Nanobody variants against a UPF0033 domain-containing protein

The target is a UPF0033 domain-containing protein, and the chain used here may be a single domain of it: MSDIQAAKILDLKGLPCPMPVVKMSQEIGSVNVGDIIEVHTTDPGSLSDFPAWAETSGNEVVDTEQGEFIKIFVKRNN

The binder is a 119-residue nanobody (VHH) with this starting sequence: EVQLVESGGGLVQPGRSLTLSCAASGFTVSDYNMGWYRQAPGKQRELVAAIIYGLRLYADSVKGRFTISRDNAKNSIYLQMNSLRPEDTALYYCARFDGYSFDGEENVWGQGTQVTVSS

Folding the sequences together gives this model.
Amino acid sequence: MSDIQAAKILDLKGLPCPMPVVKMSQEIGSVNVGDIIEVHTTDPGSLSDFPAWAETSGNEVVDTEQGEFIKIFVKRNN
Amino acid sequence: EVQLVESGGGLVQPGRSLTLSCAASGFTVSDYNMGWYRQAPGKQRELVAAIIYGLRLYADSVKGRFTISRDNAKNSIYLQMNSLRPEDTALYYCARFDGYSFDGEENVWGQGTQVTVSS
């Protein structure tokens, strides 16, 4: 069970992969370590790209939701 | 002074290969996230390949055909383009991503190298 409170919402709907990860990598420094960014995407490739990026960058995807658009919850760990 | 210089473009027949090169000066390529963009006439510039914290990522339109790579000894990145199609015709740009700008306007850009794929 997660009770996720995001410090920031990052709207990346309409951007084709791999652009959402590029934008996340530029934005992650704008929140504190331990904070969560709620990312909104529409390209389903983001569901593969974000976990790969998080592992390589030392951050963490803590949850995803799929509805009208995709929500990806990313915790900054470093 | 920071610079990116692309080379390797040209006119090729469909199905052939090209390798694009991007030589960097004024900074070390391994310290930055790097990418290749392209822009066809009348189209928006699109990201086709990137190295982000060592992870290689691709646009769907080029997956399986293009490979991005880095040679730290030559301070360069490359784009290997196989099975070229007419729709790959574009001006190709090397870019260094700025870690502090969300809008991407602060990227360092080269001048581009033209790739034309036609019979």
């Amino acid at each position: 069970m997660s009770d996720i409170q995001a410090a920031k919402i990052l709207d990346l709907k309409g951007l084709p992969c791999p652009m959402p990860v590029v934008k996340m990598s530029q934005e992650i420094g704008s929140v504190n370590v331990g904070d969560i960014i709620e990312v909104h995407t529409t390209d389903p490739g983001s569901l593969s790209d974000f976990p790969a990026w998080a592992e390589t960058s030392g951050n963490e995807v803590v949850d995803t939701e799929q509805g009208e658009f995709i929500k990806i919850f990313v915790k900054r760990n470093n | 002074e920071v610079q990116l210089v692309e080379s390797g473009g040209g006119l090729v027949q469909p199905g052939r290969s090209l390798t694009l090169s991007c030589a960097a000066s004024g900074f070390t390529v391994s310290d930055y996230n790097m990418g290749w963009y392209r822009q066809a006439p009348g189209k928006q510039r699109e990201l086709v390949a990137a190295i982000i914290y060592g992870l290689r990522l691709y646009a769907d339109s080029v997956k399986g055909r293009f490979t991005i790579s880095r040679d730290n000894a030559k301070n360069s990145i490359y784009l290997q383009m196989n099975s070229l199609r007419p729709e790959d015709t574009a001006l190709y740009y090397c870019a260094r991503f700025d870690g502090y700008s969300f809008d991407g306007e602060e990227n360092v850009w080269g001048q581009g190298t033209q790739v034309t794929v036609s019979s």

The site on the target spans two helical stretches, Met19 to Glu27 and Ser48 to Ser57, together with the loop residues Cys17, Pro18 and Asp43. Residues are numbered sequentially along each chain, without an antibody numbering scheme. Nothing here rests on a binding measurement: every structure and every outcome is predicted. Each mutant is made from the running best, initially the starting design, and compared with it.

The mutation p.Leu57Lys, in the binder's CDR2, is predicted to destabilize the complex and is not kept. It exchanges a branched hydrophobic side chain for a long, positively charged one. Neither the starting design nor the mutant can be placed reliably on the target, so contacts cannot explain the difference.

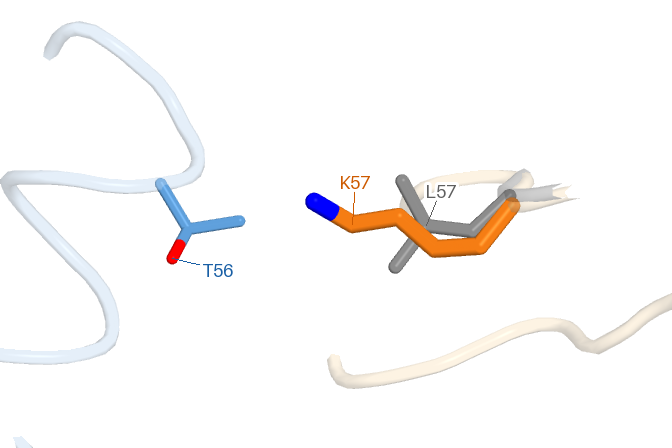
Close-up of p.Leu57Lys with the old binder laid onto the new pose, showing the old side chain in gray, the new one in orange and target Thr56 in blue. In every panel, a dashed line is a polar contact in that particular model; some don't hold up in repeat predictions, and the text doesn't count them.

With p.Phe102His in CDR3, the modelled interaction is essentially unchanged, and the starting design remains the running best. The smaller, more polar histidine ring finds no lasting partner on the target, which may be why the exchange matters so little.

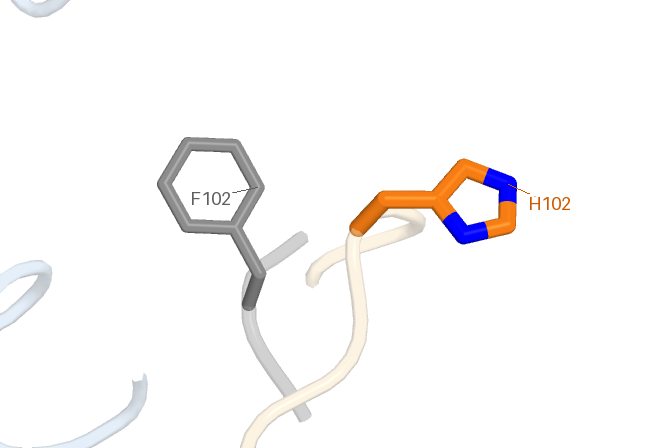
Close-up of p.Phe102His, with the old binder overlaid on the new pose and no target residue near enough to draw.

The CDR2 mutant p.Leu55Tyr comes out behind in the prediction and is set aside. Tyrosine brings a larger, rigid ring and a hydroxyl group, but the binding arrangement is uncertain both before and after, so no particular contact can be blamed.

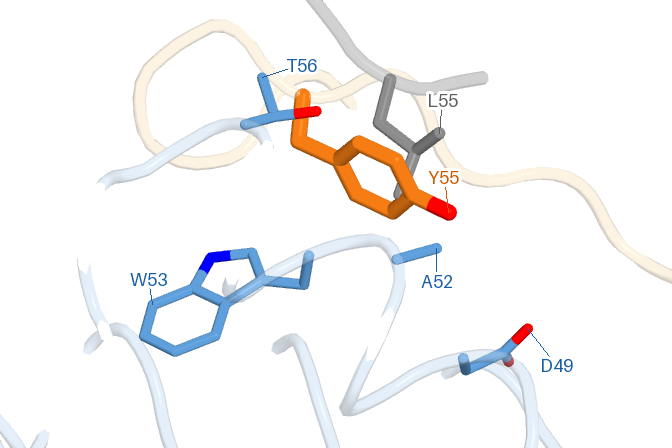
Close-up of p.Leu55Tyr with target Asp49, Ala52, Trp53 and Thr56.

When CDR2 carries p.Leu57His, the modelled interaction gets weaker, and leucine stays. Like lysine, histidine is more polar than the residue it replaces. This suggests a preference for hydrophobic character here, although there is still no dependable pose against which to check the idea.

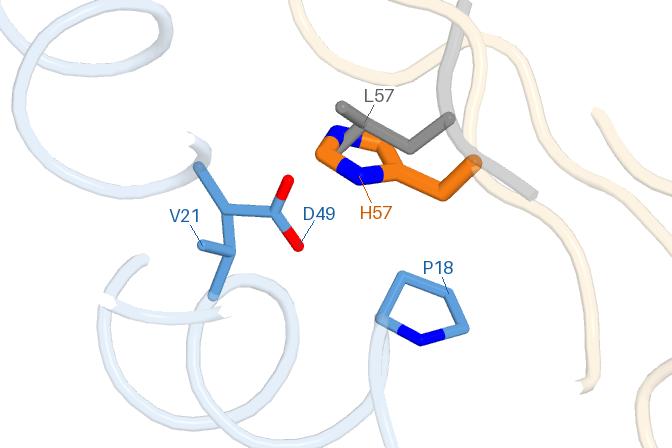
Close-up of p.Leu57His with target Pro18, Val21 and Asp49.

At the neighboring binder position, p.Tyr58Trp is predicted to destabilize the complex and is dropped. The mutation enlarges the aromatic side chain and removes its hydroxyl. The nanobody's placement remains unresolved, and so does the cause of the loss.

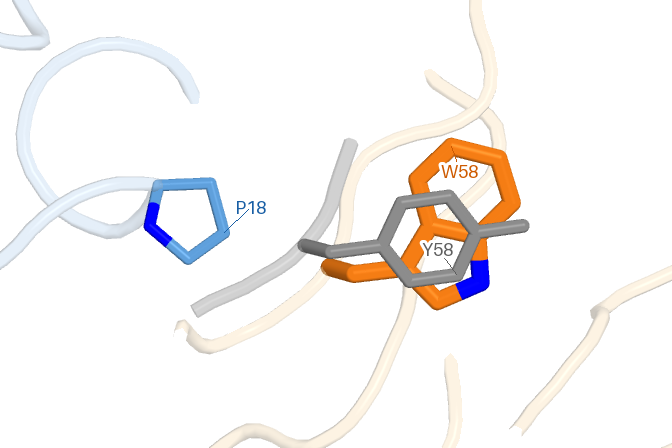
Close-up of p.Tyr58Trp beside target Pro18.

The mutant p.Tyr53Gln, also in CDR2, comes out far ahead in the prediction and becomes the running best. The nanobody now takes up a well-defined position, in which its Gln53 forms a hydrogen bond to target Trp53. Glutamine offers a donor and an acceptor at the end of a slim, flexible side chain, and it plausibly reaches this partner in a space that the rigid tyrosine ring fits poorly.

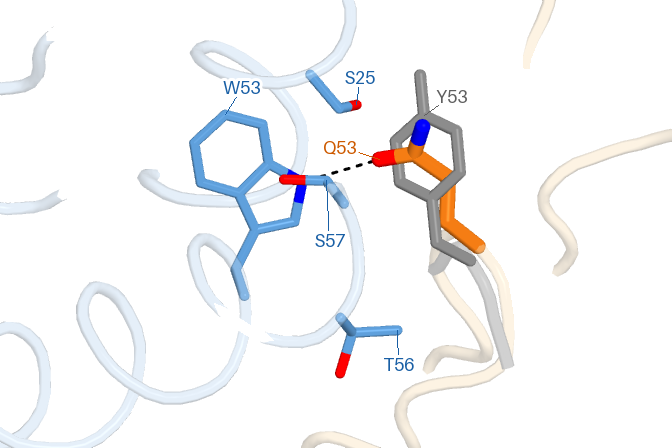
Close-up of p.Tyr53Gln with target Ser25, Trp53, Thr56 and Ser57.

On this new background, p.Tyr58Leu makes the modelled interaction weaker, so tyrosine is retained. Binder Tyr58 grazes Cys17 and Pro18 in the target loop, whereas leucine grazes only Pro18. The shorter reach may contribute, but such faint contacts explain little, and size alone cannot be the answer because tryptophan also trailed tyrosine.

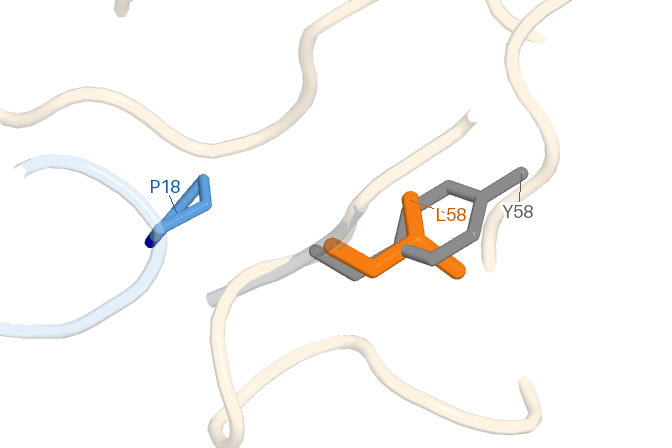
Close-up of p.Tyr58Leu beside target Pro18.

The mutation p.Gln53Met is predicted to destabilize the complex, and glutamine stays in place. Methionine rests against target Ser57 but lacks the hydrogen bond to target Trp53. Because the two side chains are similar in length and flexibility, the comparison points to the polar amide as the useful feature of binder Gln53.

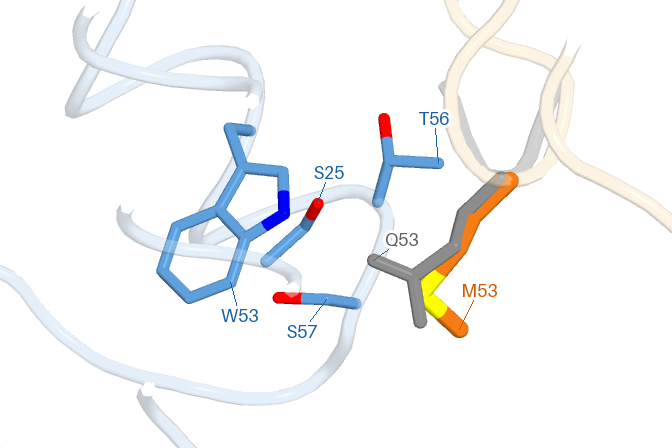
Close-up of p.Gln53Met with target Ser25, Trp53, Thr56 and Ser57.

With p.Leu55Ala, the modelled interaction gets much stronger, and the running best becomes p.Tyr53Gln/p.Leu55Ala. Binder Leu55 lies against target Ala52, Trp53 and Thr56. Alanine keeps the packing with Trp53 and makes a backbone hydrogen bond to Thr56. Its neighbors gain as well: binder Ile52 now meets target Trp53, while binder Gln53 adds a backbone hydrogen bond to target Thr56 and packs against target Ser57. A likely reading is that leucine holds CDR2 away from the helix, and that a lone methyl group lets the loop settle close enough for its backbone to take part. The earlier result with bulky tyrosine agrees with this.

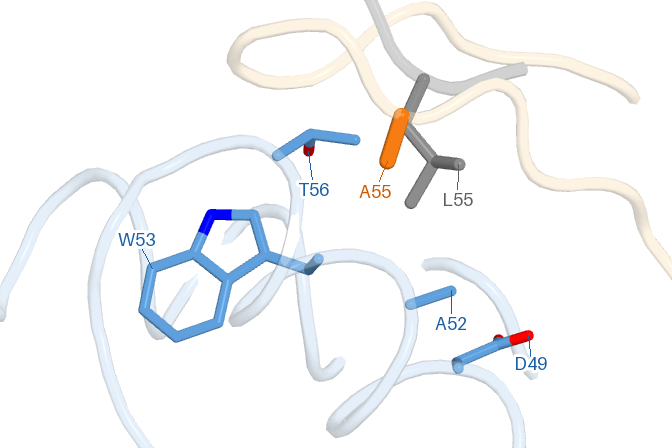
Close-up of p.Leu55Ala with target Asp49, Ala52, Trp53 and Thr56.

In CDR3, p.Phe97Val comes out behind in the prediction and is not carried forward. The phenylalanine ring sits against target Val22, while valine only brushes Pro18, Met19 and Val22, and the nanobody shifts. Binder Leu47 gains contact with target Cys17, and binder Ala50 and Ile52 with target Pro18. In exchange, binder Asn33 loses its hydrogen bond to target Ser25, and the framework residues Tyr37 and Leu47 leave target Met19. The large ring seems to act as a support that keeps the other contacts in register.

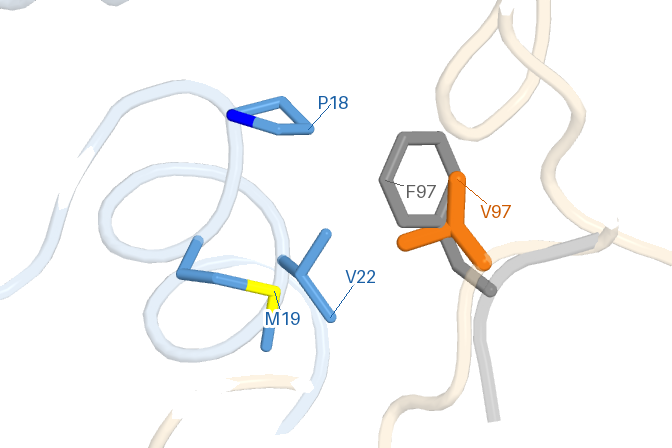
Close-up of p.Phe97Val with target Pro18, Met19 and Val22, the old binder overlaid on the new pose.

The CDR2 mutation p.Leu57Trp weakens the modelled interaction and is discarded. Binder Leu57 nestles against target Pro18, Val21 and Asp49, bridging the two parts of the site, whereas tryptophan lies against Cys17 and Pro18. The nanobody moves, bringing its Ile52, Gln53 and Tyr100 onto target Pro18, Ser25 and Leu15, respectively. However, binder Tyr37 and Leu47 lose target Met19, and binder Ile52 loses target Trp53. The indole is probably too large for the space that leucine occupies.

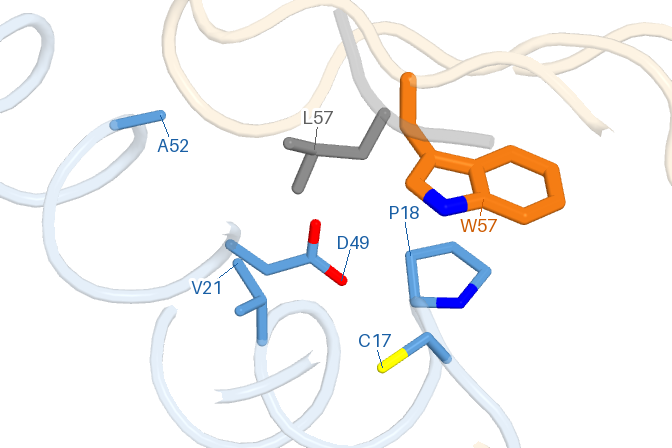
Close-up of p.Leu57Trp with target Cys17, Pro18, Val21, Asp49 and Ala52.

At the same position, p.Leu57Phe is predicted to destabilize the complex severely, leaving the running best as it is. Phenylalanine keeps the partners of leucine and also reaches target Ala52 and Trp53, but the adjacent residues pay for it. Binder Ile52 loses target Val21. Binder Ala55, though it gains packing against target Thr56, loses both its backbone hydrogen bond to that residue and its contact with target Trp53. The ring appears to wedge the loop out of its close fit, so a side chain can touch more of the target while the interface as a whole suffers.

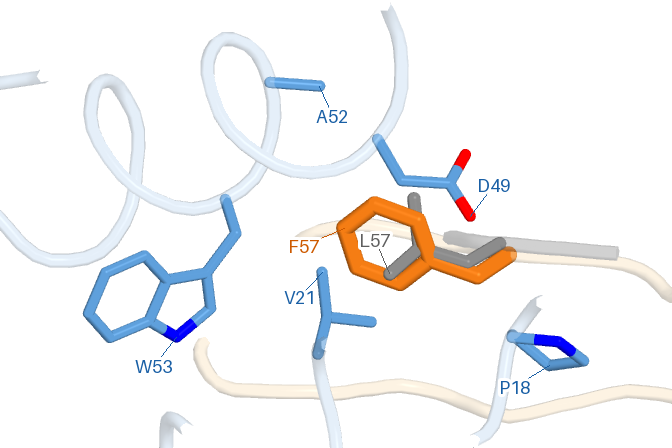
Close-up of p.Leu57Phe with target Pro18, Val21, Asp49, Ala52 and Trp53.

The CDR3 mutant p.Tyr100Pro comes out level in the prediction and is not adopted. Binder Tyr100 leans on target Gln26, while proline only skims target Lys23 and Gln26. The ring's packing apparently contributes little, and the loop seems to tolerate proline's restricted backbone.

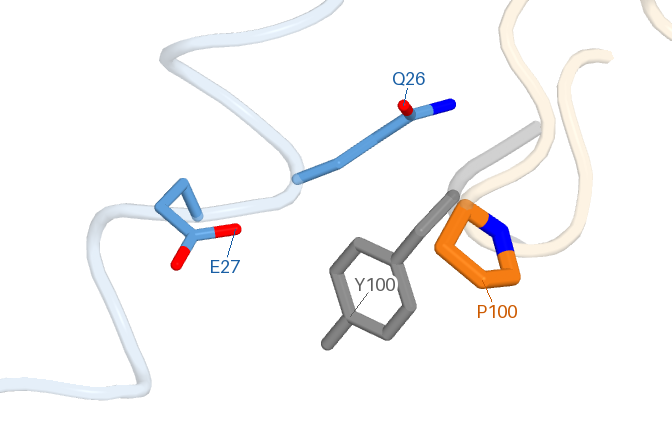
Close-up of p.Tyr100Pro with target Gln26 and Glu27.

With p.Ala55Asn in CDR2, the modelled interaction gets much weaker, and alanine is kept. Where alanine packs against target Trp53 and makes a backbone hydrogen bond to target Thr56, the asparagine mutant has no reliable placement at all. Asparagine is polar and leucine hydrophobic, yet both trail alanine by a wide margin, which suggests that size is the main constraint here.

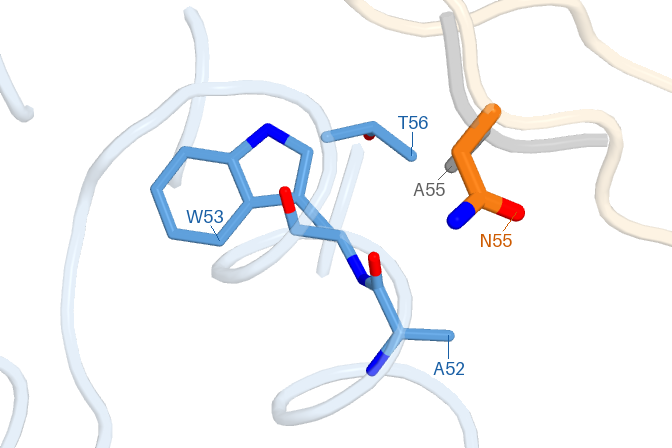
Close-up of p.Ala55Asn with target Ala52, Trp53 and Thr56.

The mutant p.Ile52Tyr, in the same loop, falls far behind in the prediction and is dropped. Binder Ile52 fits against a hydrophobic patch formed by target Val21, Val22 and Trp53, spanning both helices. With tyrosine, the complex no longer has a well-defined arrangement. A long ring with a polar tip probably cannot be accommodated where the compact aliphatic side chain sits.

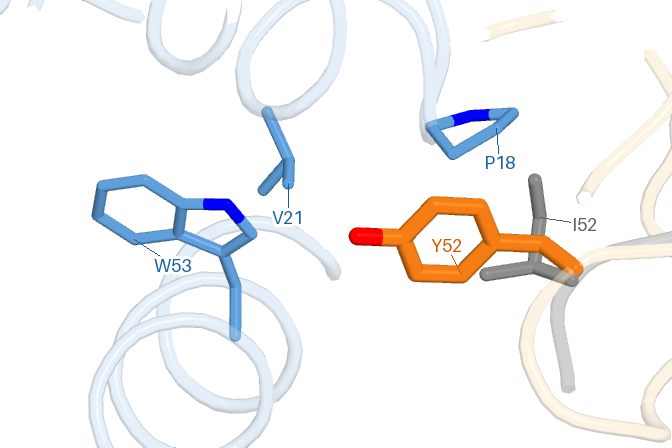
Close-up of p.Ile52Tyr with target Pro18, Val21 and Trp53, the old binder overlaid on the new pose.

In CDR3, p.Tyr100Leu is predicted to leave the stability of the complex about the same, so tyrosine remains. Leucine gives up the packing against target Gln26 and forms no persistent contact in its place. Together with the proline result, this implies that the interface depends little on this side chain.

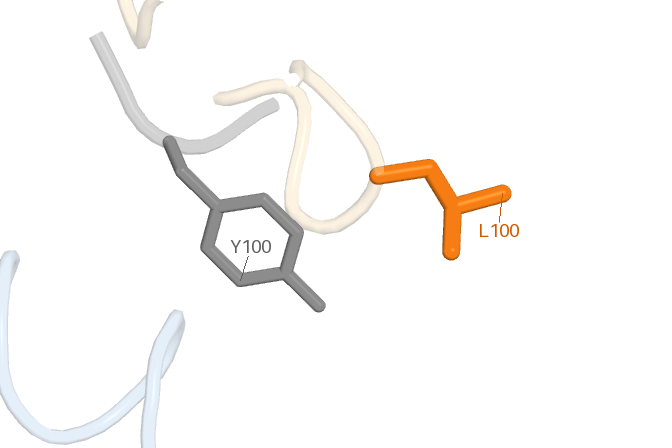
Close-up of p.Tyr100Leu, with the old binder overlaid on the new pose and no target residue within drawing range.

The adjacent mutation p.Gly99His is predicted to stabilize the complex and joins the running best. Binder Gly99 makes a backbone hydrogen bond to target Gln26, whereas histidine has only glancing contact with target Ser25 and Gln26. Further along the loop, binder Ser101 gains a backbone-to-backbone hydrogen bond with target Gln26. The benefit may therefore be indirect: replacing flexible glycine could favor a CDR3 shape that presents Ser101 to the helix.

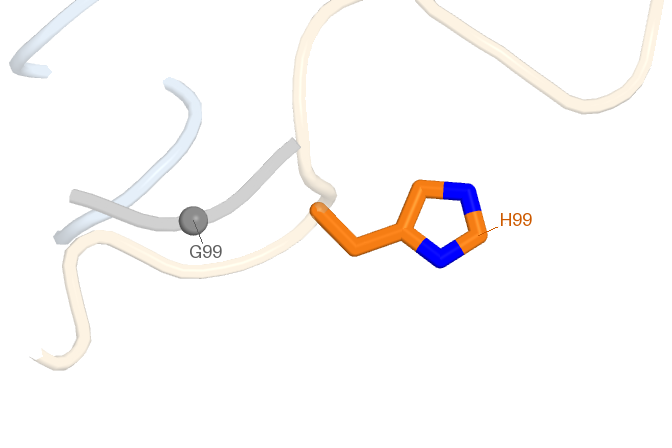
Close-up of p.Gly99His, with the old binder overlaid on the new pose and no target residue near enough to draw.

With p.Glu105Leu, also in CDR3, the modelled interaction holds steady, and the mutation is not kept. Neither the charged glutamate nor the hydrophobic leucine engages the target consistently, as would be expected of a position outside the interface.

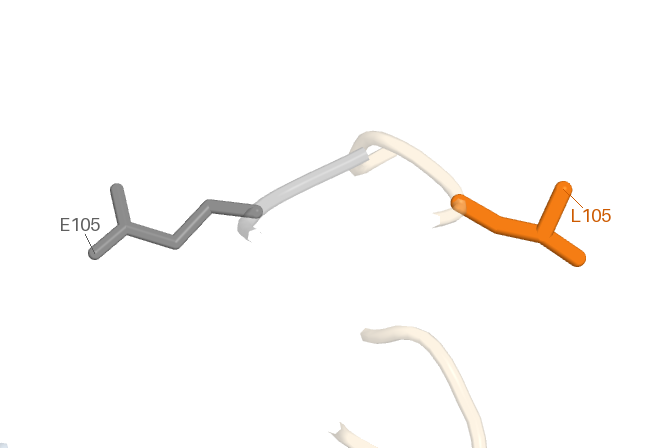
Close-up of p.Glu105Leu, with the old binder overlaid on the new pose and no target residue within drawing range.

The best design overall is p.Tyr53Gln/p.Leu55Ala/p.Gly99His, which comes out far ahead of the start in the prediction and has a confidently modelled interface. Its sequence is: EVQLVESGGGLVQPGRSLTLSCAASGFTVSDYNMGWYRQAPGKQRELVAAIIQGARLYADSVKGRFTISRDNAKNSIYLQMNSLRPEDTALYYCARFDHYSFDGEENVWGQGTQVTVSS

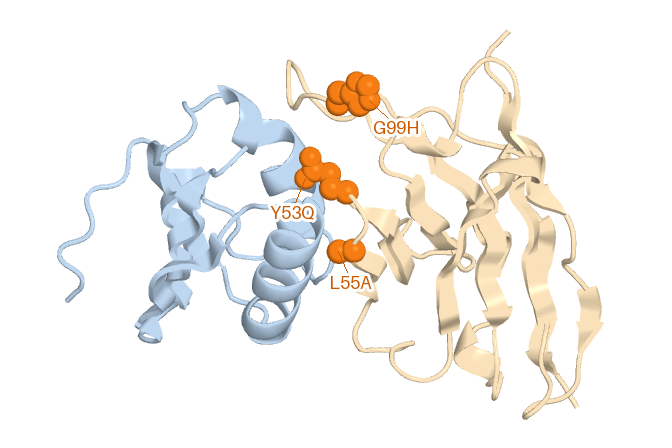
The whole final complex, with the target in pale blue, the binder in pale orange and the side chains that differ from the start as orange spheres.

Against this target, the predictions favor a CDR2 that lies close to the helices and carries side chains of modest size. Binder position 52 suits a compact hydrophobic residue, with isoleucine covering target Val21, Val22 and Trp53. Position 53 suits glutamine, a flexible polar residue that hydrogen-bonds to target Trp53. Position 55 does best when small, with alanine packing against target Trp53 and Thr56, and both positions 53 and 55 make backbone hydrogen bonds to Thr56. At position 57, leucine against target Pro18, Val21 and Asp49 outranks every replacement tried, and tyrosine is preferred at position 58 for less clear reasons.

Outside CDR2, the predictions favor the large ring of binder Phe97 on target Val22, in a pose that keeps framework Tyr37 and Leu47 on target Met19 and CDR1 Asn33 hydrogen-bonded to target Ser25. Histidine is preferred to glycine at binder position 99, with binder Asp98 and Ser101 making backbone hydrogen bonds to target Gln26, and Ser101 also bonding to target Glu27. Binder positions 100, 102 and 105 are indifferent to the changes tried, and the like-charge approach of binder Asp60 to target Asp43 remains untested. The predictions argue against aromatic bulk at binder positions 52, 53 and 57, side chains larger than alanine at 55, loss of the amide at 53, polar replacements at 57 and a small side chain at 97.